# Reshaping a minibinder against dihydroneopterin aldolase

A helix-borne tyrosine, able to offer both a broad ring and a hydrogen bond, marks this site on 7,8-dihydroneopterin aldolase from a Saprospiraceae bacterium. A 65-residue minibinder pairs its third strand with a target strand and lays its helix against the tyrosine and nearby loops. Every structure and binding effect here is computed rather than measured.

Target sequence: MVTIALKGMRFHSFHGYYAEEQSVGNNYEVDVIIQTELDLHTLSDDLTNTINYETIYGICKDRMIKPVRLIETVAKSILDDLCGLPEVAHCKISIRKMNPLLGGLVDYALVEMQS

Starting binder: GVAEAEIRVVSVRREGGEVRAEARFEDEDNSLTLEVTVDDDVSEEQLIALAKKLASAFLANILRS

Computed backbone of the complex, before any changes:
């Protein structure tokens, strides 16, 4: 089993319920963790040809660009899209809203989902 | 900005039957970490080569978008 994590994808996106979030936007960081059943010893050269890197990043980008009210909805959509990829046996998505307005100093608010 | 992103393998670790490689790449707008973990007996050279290939593929995709 091979686990591949792409961490620190950054987006400035306009998700959120509140008007300020929808007009000013927030900075988000996205991590994706994918598990595949490919055998590295037997298929190591094929692993880079089998993993659809353009689709993985593109899924995250496309979902982060389209504003929605609940970031949980974005996370679920990304998770469902990633789990639909043929090479993916398990996936996990983490989305951090950086420096959120919560009435205090908070580094980020995290939404995390896994298959 | 920064002319070209640089891919650098920053760690390779073997723990509890797992081998993990970490590669980082960064440009003006991106700072990404790629981690590859294999729960099988693979050489560190193979894992480093794989991590570099994967990081290069992701970077090429990001730069095209």
């Amino acid at each position: 089993m091979v686990t591949i994590a792409l961490k620190g994808m950054r987006f400035h996106s306009f998700h959120g319920y509140y008007a300020e979030e929808q007009s000013v936007g927030n900075n988000y960081e996205v991590d994706v963790i994918i598990q595949t059943e490919l055998d590295l010893h037997t298929l190591s050269d094929d692993l880079t040809n089998t993993i659809n890197y353009e689709t993985i990043y593109g899924i995250c980008k496309d979902r982060m660009i389209k504003p929605v009210r609940l970031i949980e909805t974005v996370a679920k959509s990304i998770l469902d899209d990633l789990c639909g990829l043929p090479e993916v046996a398990h996936c996990k998505i983490s989305i951090r809203k950086m420096n959120p307005l919560l009435g205090g100093l908070v580094d980020y608010a995290l939404v995390e989902m896994q298959s | 900005g920064v002319a070209e992103a640089e891919i650098r393998v920053v760690s390779v670790r073997r723990e509890g039957g797992e081998v993990r490689a970490e590669a980082r790449f960064e440009d003006e707008d991106n700072s990404l970490t790629l981690e590859v973990t294999v729960d099988d007996d693979v050489s560190e050279e193979q894992l480093i080569a794989l991590a570099k290939k994967l990081a290069s593929a992701f970077l090429a995709n990001i730069l095209r978008s």

That tyrosine is target Tyr53. Each design mutates the incumbent, the best binder so far, and is compared with it.

## Serine in place of Asp41, phenylalanine in place of Leu50

Modelling places this pair far above the starting binder. Leu50, on the binder's helix, touches target Leu47; phenylalanine also reaches Leu43. Loop position 41 makes no steady contact before or after. The larger ring plausibly fills a hydrophobic hollow, though neither mutation is tested alone. Both carry forward.

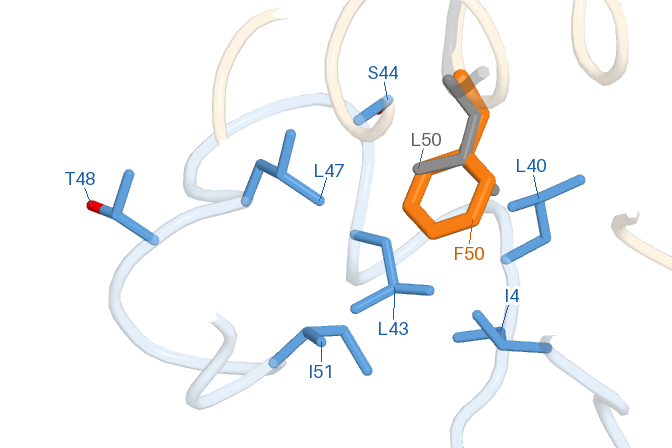
Phenylalanine (orange) replaces Leu50 (gray) near target Leu43 and Leu47 (blue). These views use one predicted model apiece and draw its polar contacts as dashes; only those that persist from model to model count as bonds in the text.

## Glycine in place of Asn61

The predicted effect on binding is favorable. Asn61, late in the binder's helix, rests against target Tyr53 and Glu54, whereas glycine only grazes Glu54. Binder Phe50, Phe58 and Ala60 gain contacts, while Ala57 loses one. Removing the side chain may let the helix settle better. Glycine joins the incumbent.

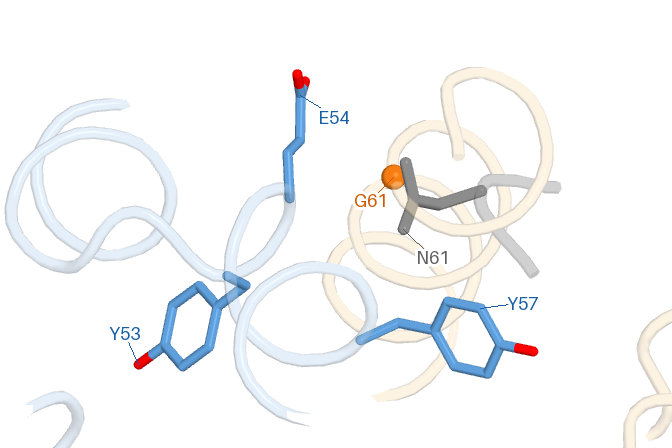
Glycine replaces Asn61 near target Tyr53, Glu54 and Tyr57.

## Lysine in place of Gln46, valines in place of Leu54 and Phe58

The computed call on these helix mutations is favorable. Position 46 trades packing on target Leu43 for a hydrogen bond to the backbone of His41. The valines touch less than their predecessors, with Val54 keeping only target Tyr53 and Val58 only Leu6. The contacts do not readily explain the gain. All three are kept.

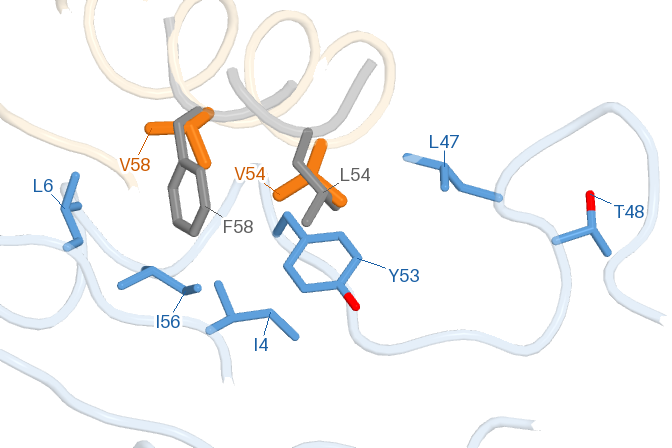
Valines replace Leu54 and Phe58 near target Ile4, Leu6 and Tyr53.

## Serine in place of Arg64, glutamate in place of Ser65

This design is predicted to preserve affinity. Serine gives up the salt bridge from the binder's helix end to target Glu54. Terminal Glu65 adds contacts with target Gly58 and Lys61 but approaches the like charge of Asp62. Gains and losses may cancel, and the incumbent stays.

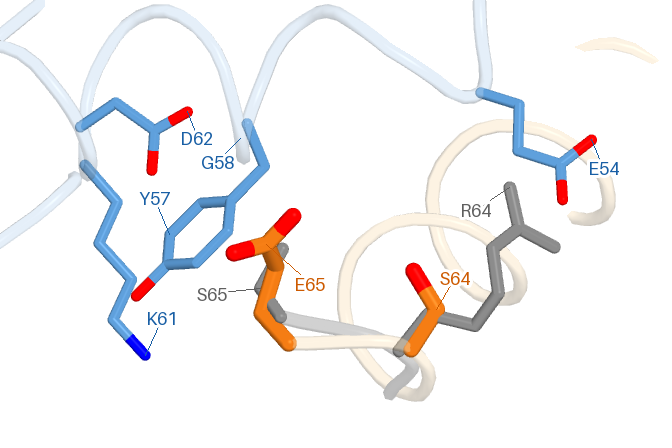
Ser64 and Glu65 replace arginine and serine near target Glu54, Lys61 and Asp62.

## Glutamines in place of Lys46 and Arg64

The prediction here is no real change in binding. Gln46 loses the hydrogen bond to target His41, and Gln64 turns the Glu54 salt bridge into a hydrogen bond. Neither positive charge appears essential. Both mutations are dropped.

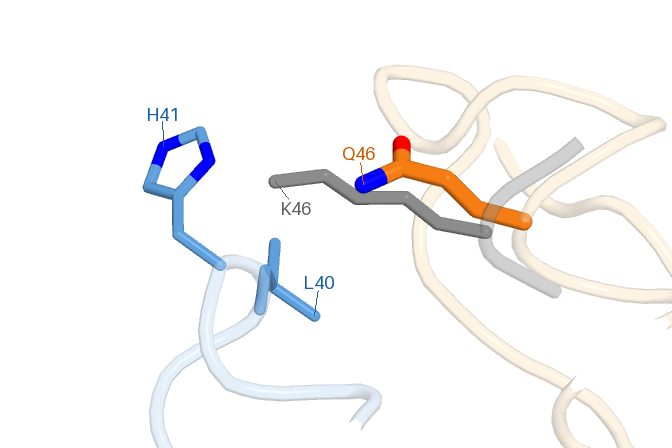
Glutamine replaces Lys46 near target Leu40 and His41.

## Glutamine in place of Ser65

Swap this in and the binder is expected to bind much like the incumbent. The longer terminal side chain keeps target Tyr57 and adds Gly58 and Lys61. Contacts at a chain end, which is often mobile, may be worth little. Serine stays.

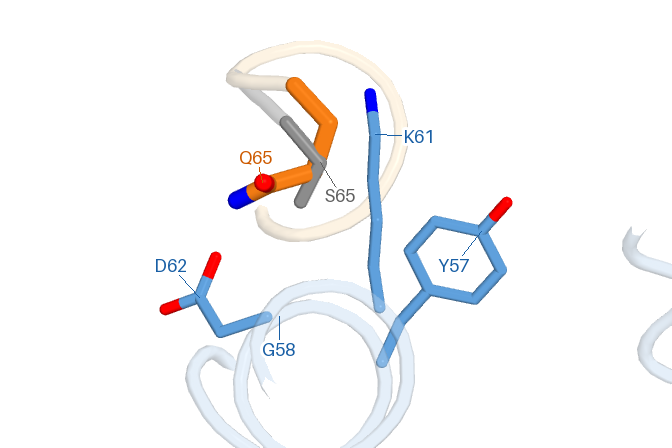
Glutamine replaces Ser65 near target Tyr57, Gly58 and Lys61.

## Isoleucine in place of Val54, glutamine in place of Ala57, methionine in place of Ile62

Modelling puts this helix trio level with the incumbent. Ile54 adds target Ile4, and Met62 keeps Tyr57. Where Ala57 only brushes the target, glutamine meets Asn52 and Tyr53 and hydrogen-bonds to the latter's backbone. Binder Leu32 and Phe50 lose contacts, possibly offsetting this. None is kept.

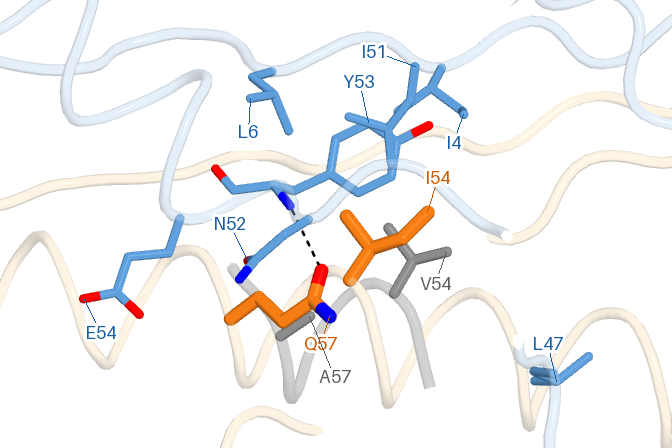
Ile54 and Gln57 replace valine and alanine near target Ile4, Asn52 and Tyr53.

## Glutamine in place of Lys53

The computed effect on binding is null. Binder Lys53, mid-helix, makes a salt bridge and a backbone hydrogen bond with target Asp45; glutamine retains only the packing on Leu47. Water may compete with those polar links, limiting their value. Lysine stays.

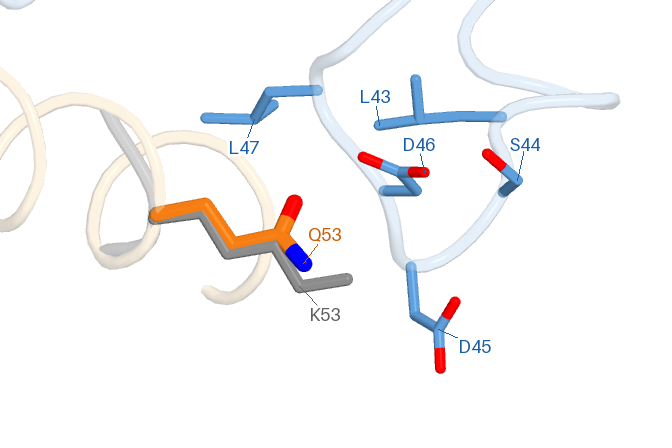
Glutamine replaces Lys53 near target Asp45 and Leu47.

## Methionine in place of Ile62, asparagine in place of Ser65

The predicted call is neutral. Both binder positions still lean on target Tyr57, and Asn65 adds a backbone hydrogen bond to Lys61. This edge of the site seems tolerant, and the incumbent is unchanged.

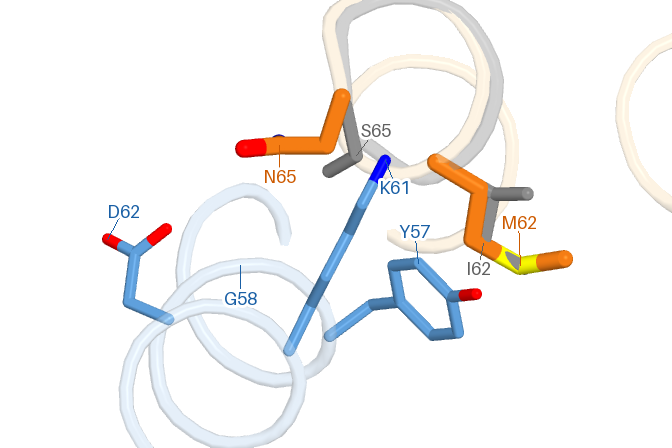
Met62 and Asn65 replace isoleucine and serine near target Tyr57 and Lys61.

## Serine in place of Leu32

This mutation is expected to preserve affinity. Leu32, on the binder's pairing strand, covers target Gly8 and Met9; serine instead hydrogen-bonds to the Gly8 backbone. A small polar group apparently substitutes for the packing. Leucine stays.

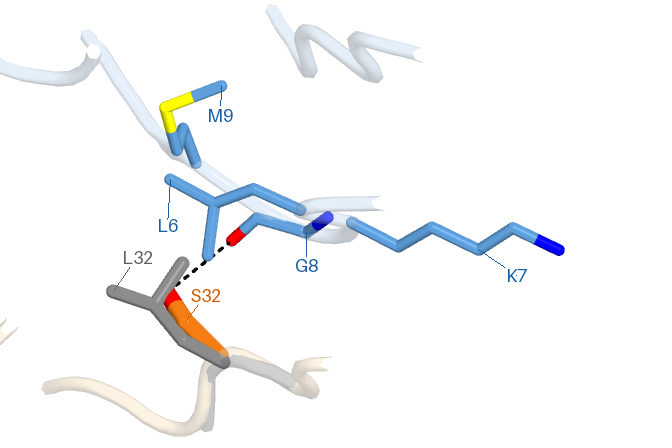
Serine replaces Leu32 near target Gly8 and Met9.

## Isoleucine in place of Val54, lysine in place of Arg64

Binding is predicted to hold steady. Isoleucine again adds target Ile4 to the Tyr53 contact, and lysine maintains the Glu54 salt bridge. These conservative exchanges leave the chemistry much as it was, and neither is adopted.

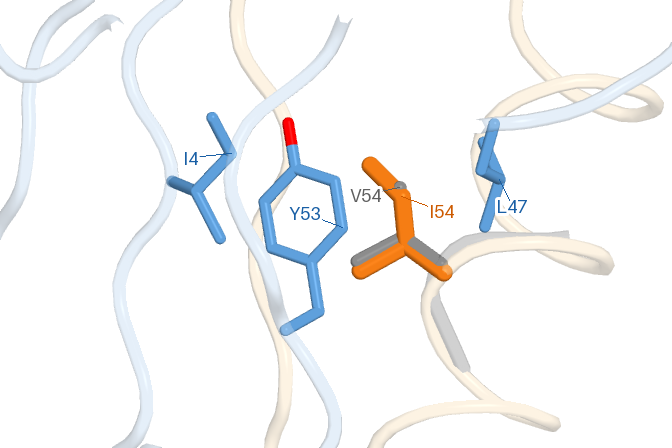
Isoleucine replaces Val54 near target Ile4 and Tyr53.

## Phenylalanine in place of Leu34, aspartate in place of Lys46

With this pair, modelled binding resembles the incumbent's. Strand residue Leu34 scarcely meets the target, while phenylalanine reaches its Leu6. Asp46 forfeits the bond to target His41, and binder Phe50 shifts from Leu43 toward Val2, Ile4 and Thr48. Added packing may balance the losses. The incumbent stays.

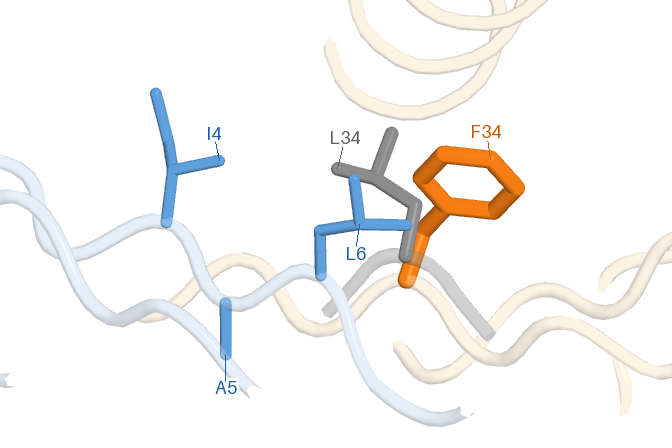
Phenylalanine replaces Leu34 near target Ile4, Ala5 and Leu6.

## Tryptophan in place of Lys46, proline in place of Ser65

Modelling places this design below the incumbent. Tryptophan exchanges the bond to target His41 for packing on Leu40 and Leu43, while binder Phe50 loses Leu40. Proline lets go of target Tyr57. The bulky ring may compete with Phe50, or proline may distort the tail. Both are discarded.

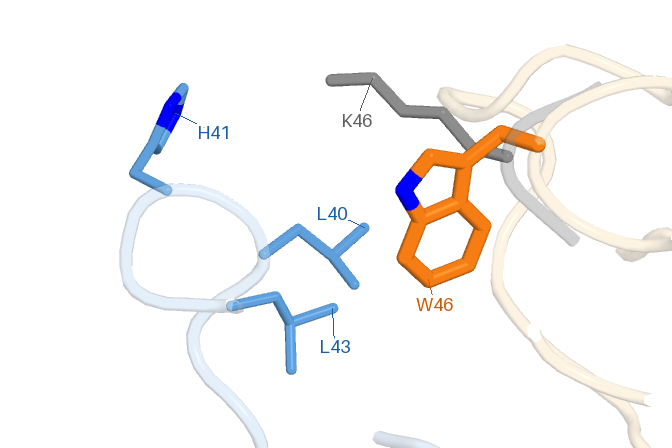
Tryptophan replaces Lys46 near target Leu40, His41 and Leu43.

## Threonine in place of Ser31, tyrosine in place of Glu35

The predicted effect of these strand mutations is null. Position 31 stays at the margin of the interface. Tyr35 loses the salt bridge to target Lys7 but lies across Ala5 and Lys7 and keeps the backbone pairing, which may compensate. Neither carries forward.

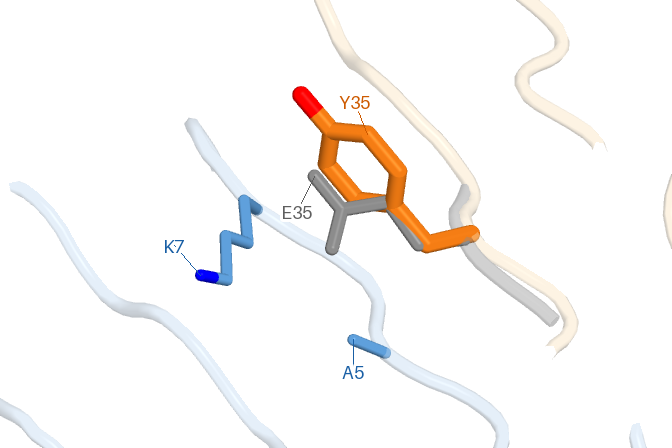
Tyrosine replaces Glu35 near target Ala5 and Lys7.

## Arginine in place of Leu32, isoleucine in place of Ser41

The computed call is strongly unfavorable. In the incumbent, Leu32 covers target Gly8 and Met9, and Ser41 skims His41. The mutant cannot be placed reliably on the target, so contacts offer no explanation. A long, charged side chain might not fit where leucine and serine do, but either mutation could be responsible. Both are dropped.

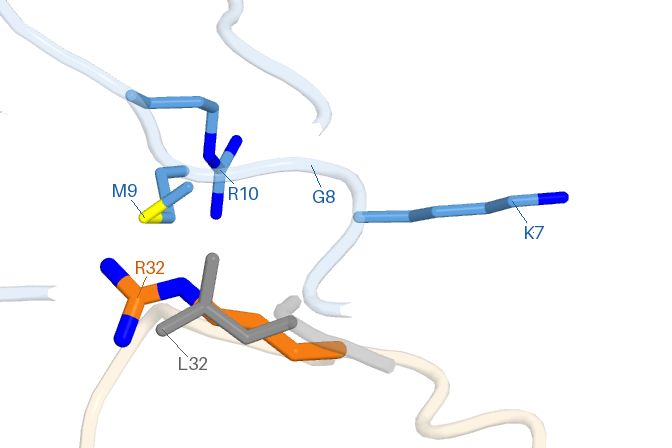
Arginine replaces Leu32 near target Lys7, Gly8, Met9 and Arg10.

## Valine in place of Thr37, tryptophan in place of Phe50, glycine in place of Arg64

This trio is predicted to reduce affinity sharply. Val37 keeps the strand pairing with target Thr3. Trp50 retains phenylalanine's contacts with target Leu38, Leu40, Leu43 and Leu47 and adds Val2, Ile4 and Tyr53. Gly64 loses the Glu54 salt bridge, a loss tolerated earlier. Tryptophan may overfill the hollow, or glycine may loosen the helix; more contacts need not mean a better fit. The incumbent stays.

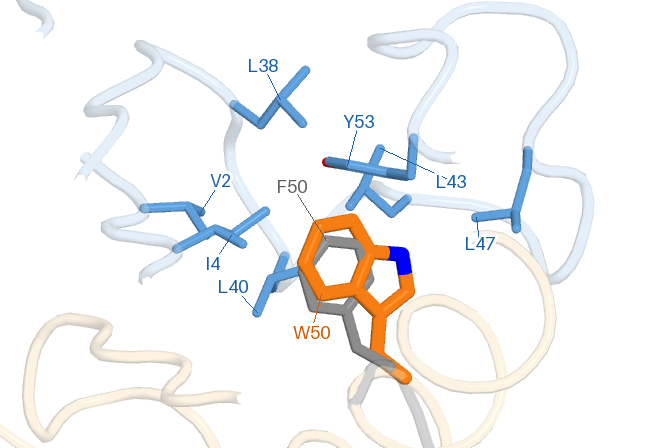
Tryptophan replaces Phe50 among target Val2, Ile4, Leu38, Leu40, Leu43, Leu47 and Tyr53.

## Arginine in place of Glu35, glycine in place of Ala57, lysine in place of Arg64

The prediction is a large loss of binding. Arg35 keeps the backbone pairing but sets a positive charge beside target Lys7. Gly57, like alanine, hardly meets the target, and Lys64 still pairs with Glu54. Since Tyr35 and Lys64 were tolerated, repulsion or a helix weakened by glycine is the likelier cause. None is kept.

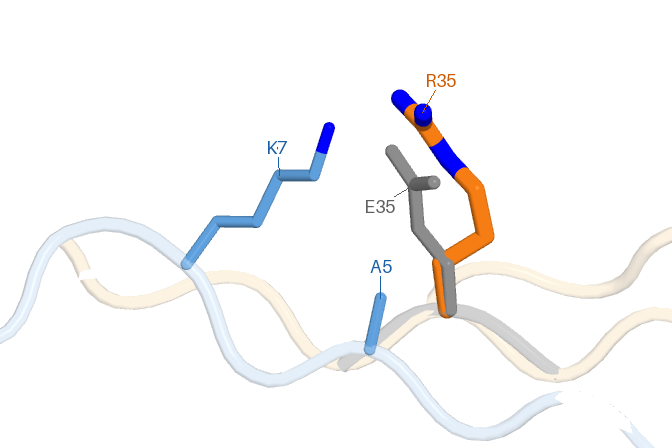
Arginine replaces Glu35 near target Ala5 and Lys7.

## Leucine in place of Phe25, glutamine in place of Ala57

Swap these in and the result is a stronger predicted binder. Position 25, on the binder's second strand, makes no steady target contact either way. Gln57 turns alanine's glancing touches into packing on target Leu47, Tyr53 and Glu54, plus a hydrogen bond to the Tyr53 backbone. Glutamine brought no net gain with other partners, so its benefit may depend on context, or Leu25 may help indirectly. Both carry forward.

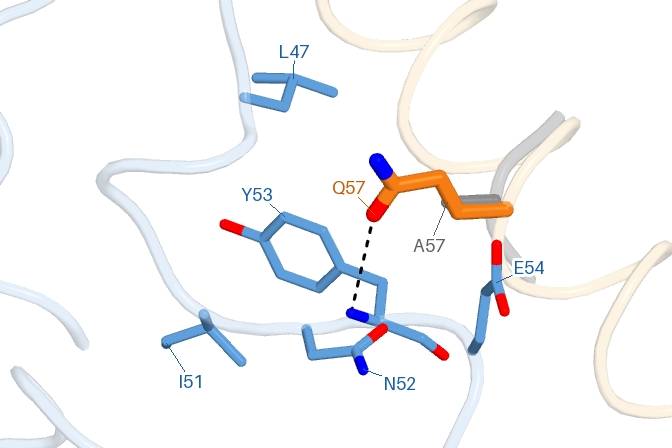
Glutamine replaces Ala57 near target Leu47, Tyr53 and Glu54.

## What this target wants

That last design is the best overall, with a confidently modelled interface and a large predicted gain over the start. It carries Leu25, Ser41, Lys46, Phe50, Val54, Gln57, Val58 and Gly61.

Final binder: GVAEAEIRVVSVRREGGEVRAEARLEDEDNSLTLEVTVDDSVSEEKLIAFAKKVASQVLAGILRS

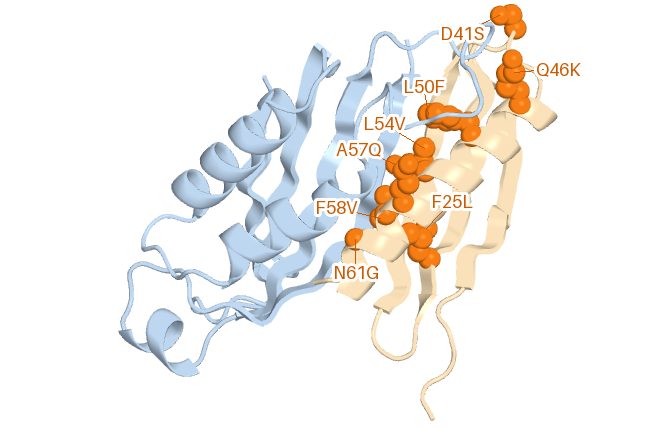
The final complex shows the target in pale blue, the binder in pale orange and the changed side chains as orange spheres.

The predictions favor a binder strand whose residues 33, 35 and 37 pair by backbone with target Lys7, Ala5 and Thr3. On the binder's helix, they favor phenylalanine at 50 among the target's leucines, compact hydrophobic residues at 54 and 58 beside target Tyr53, glutamine at 57 and glycine at 61. Only that glycine shows a gain in isolation.

The binder's salt bridges at 35, 53 and 64 appear replaceable, and extra contacts at 65 bring no predicted benefit. The predictions argue against positive charge at binder positions 32 and 35, tryptophan at 46 or 50, and glycine at 57 or 64, although each was tried only alongside other mutations.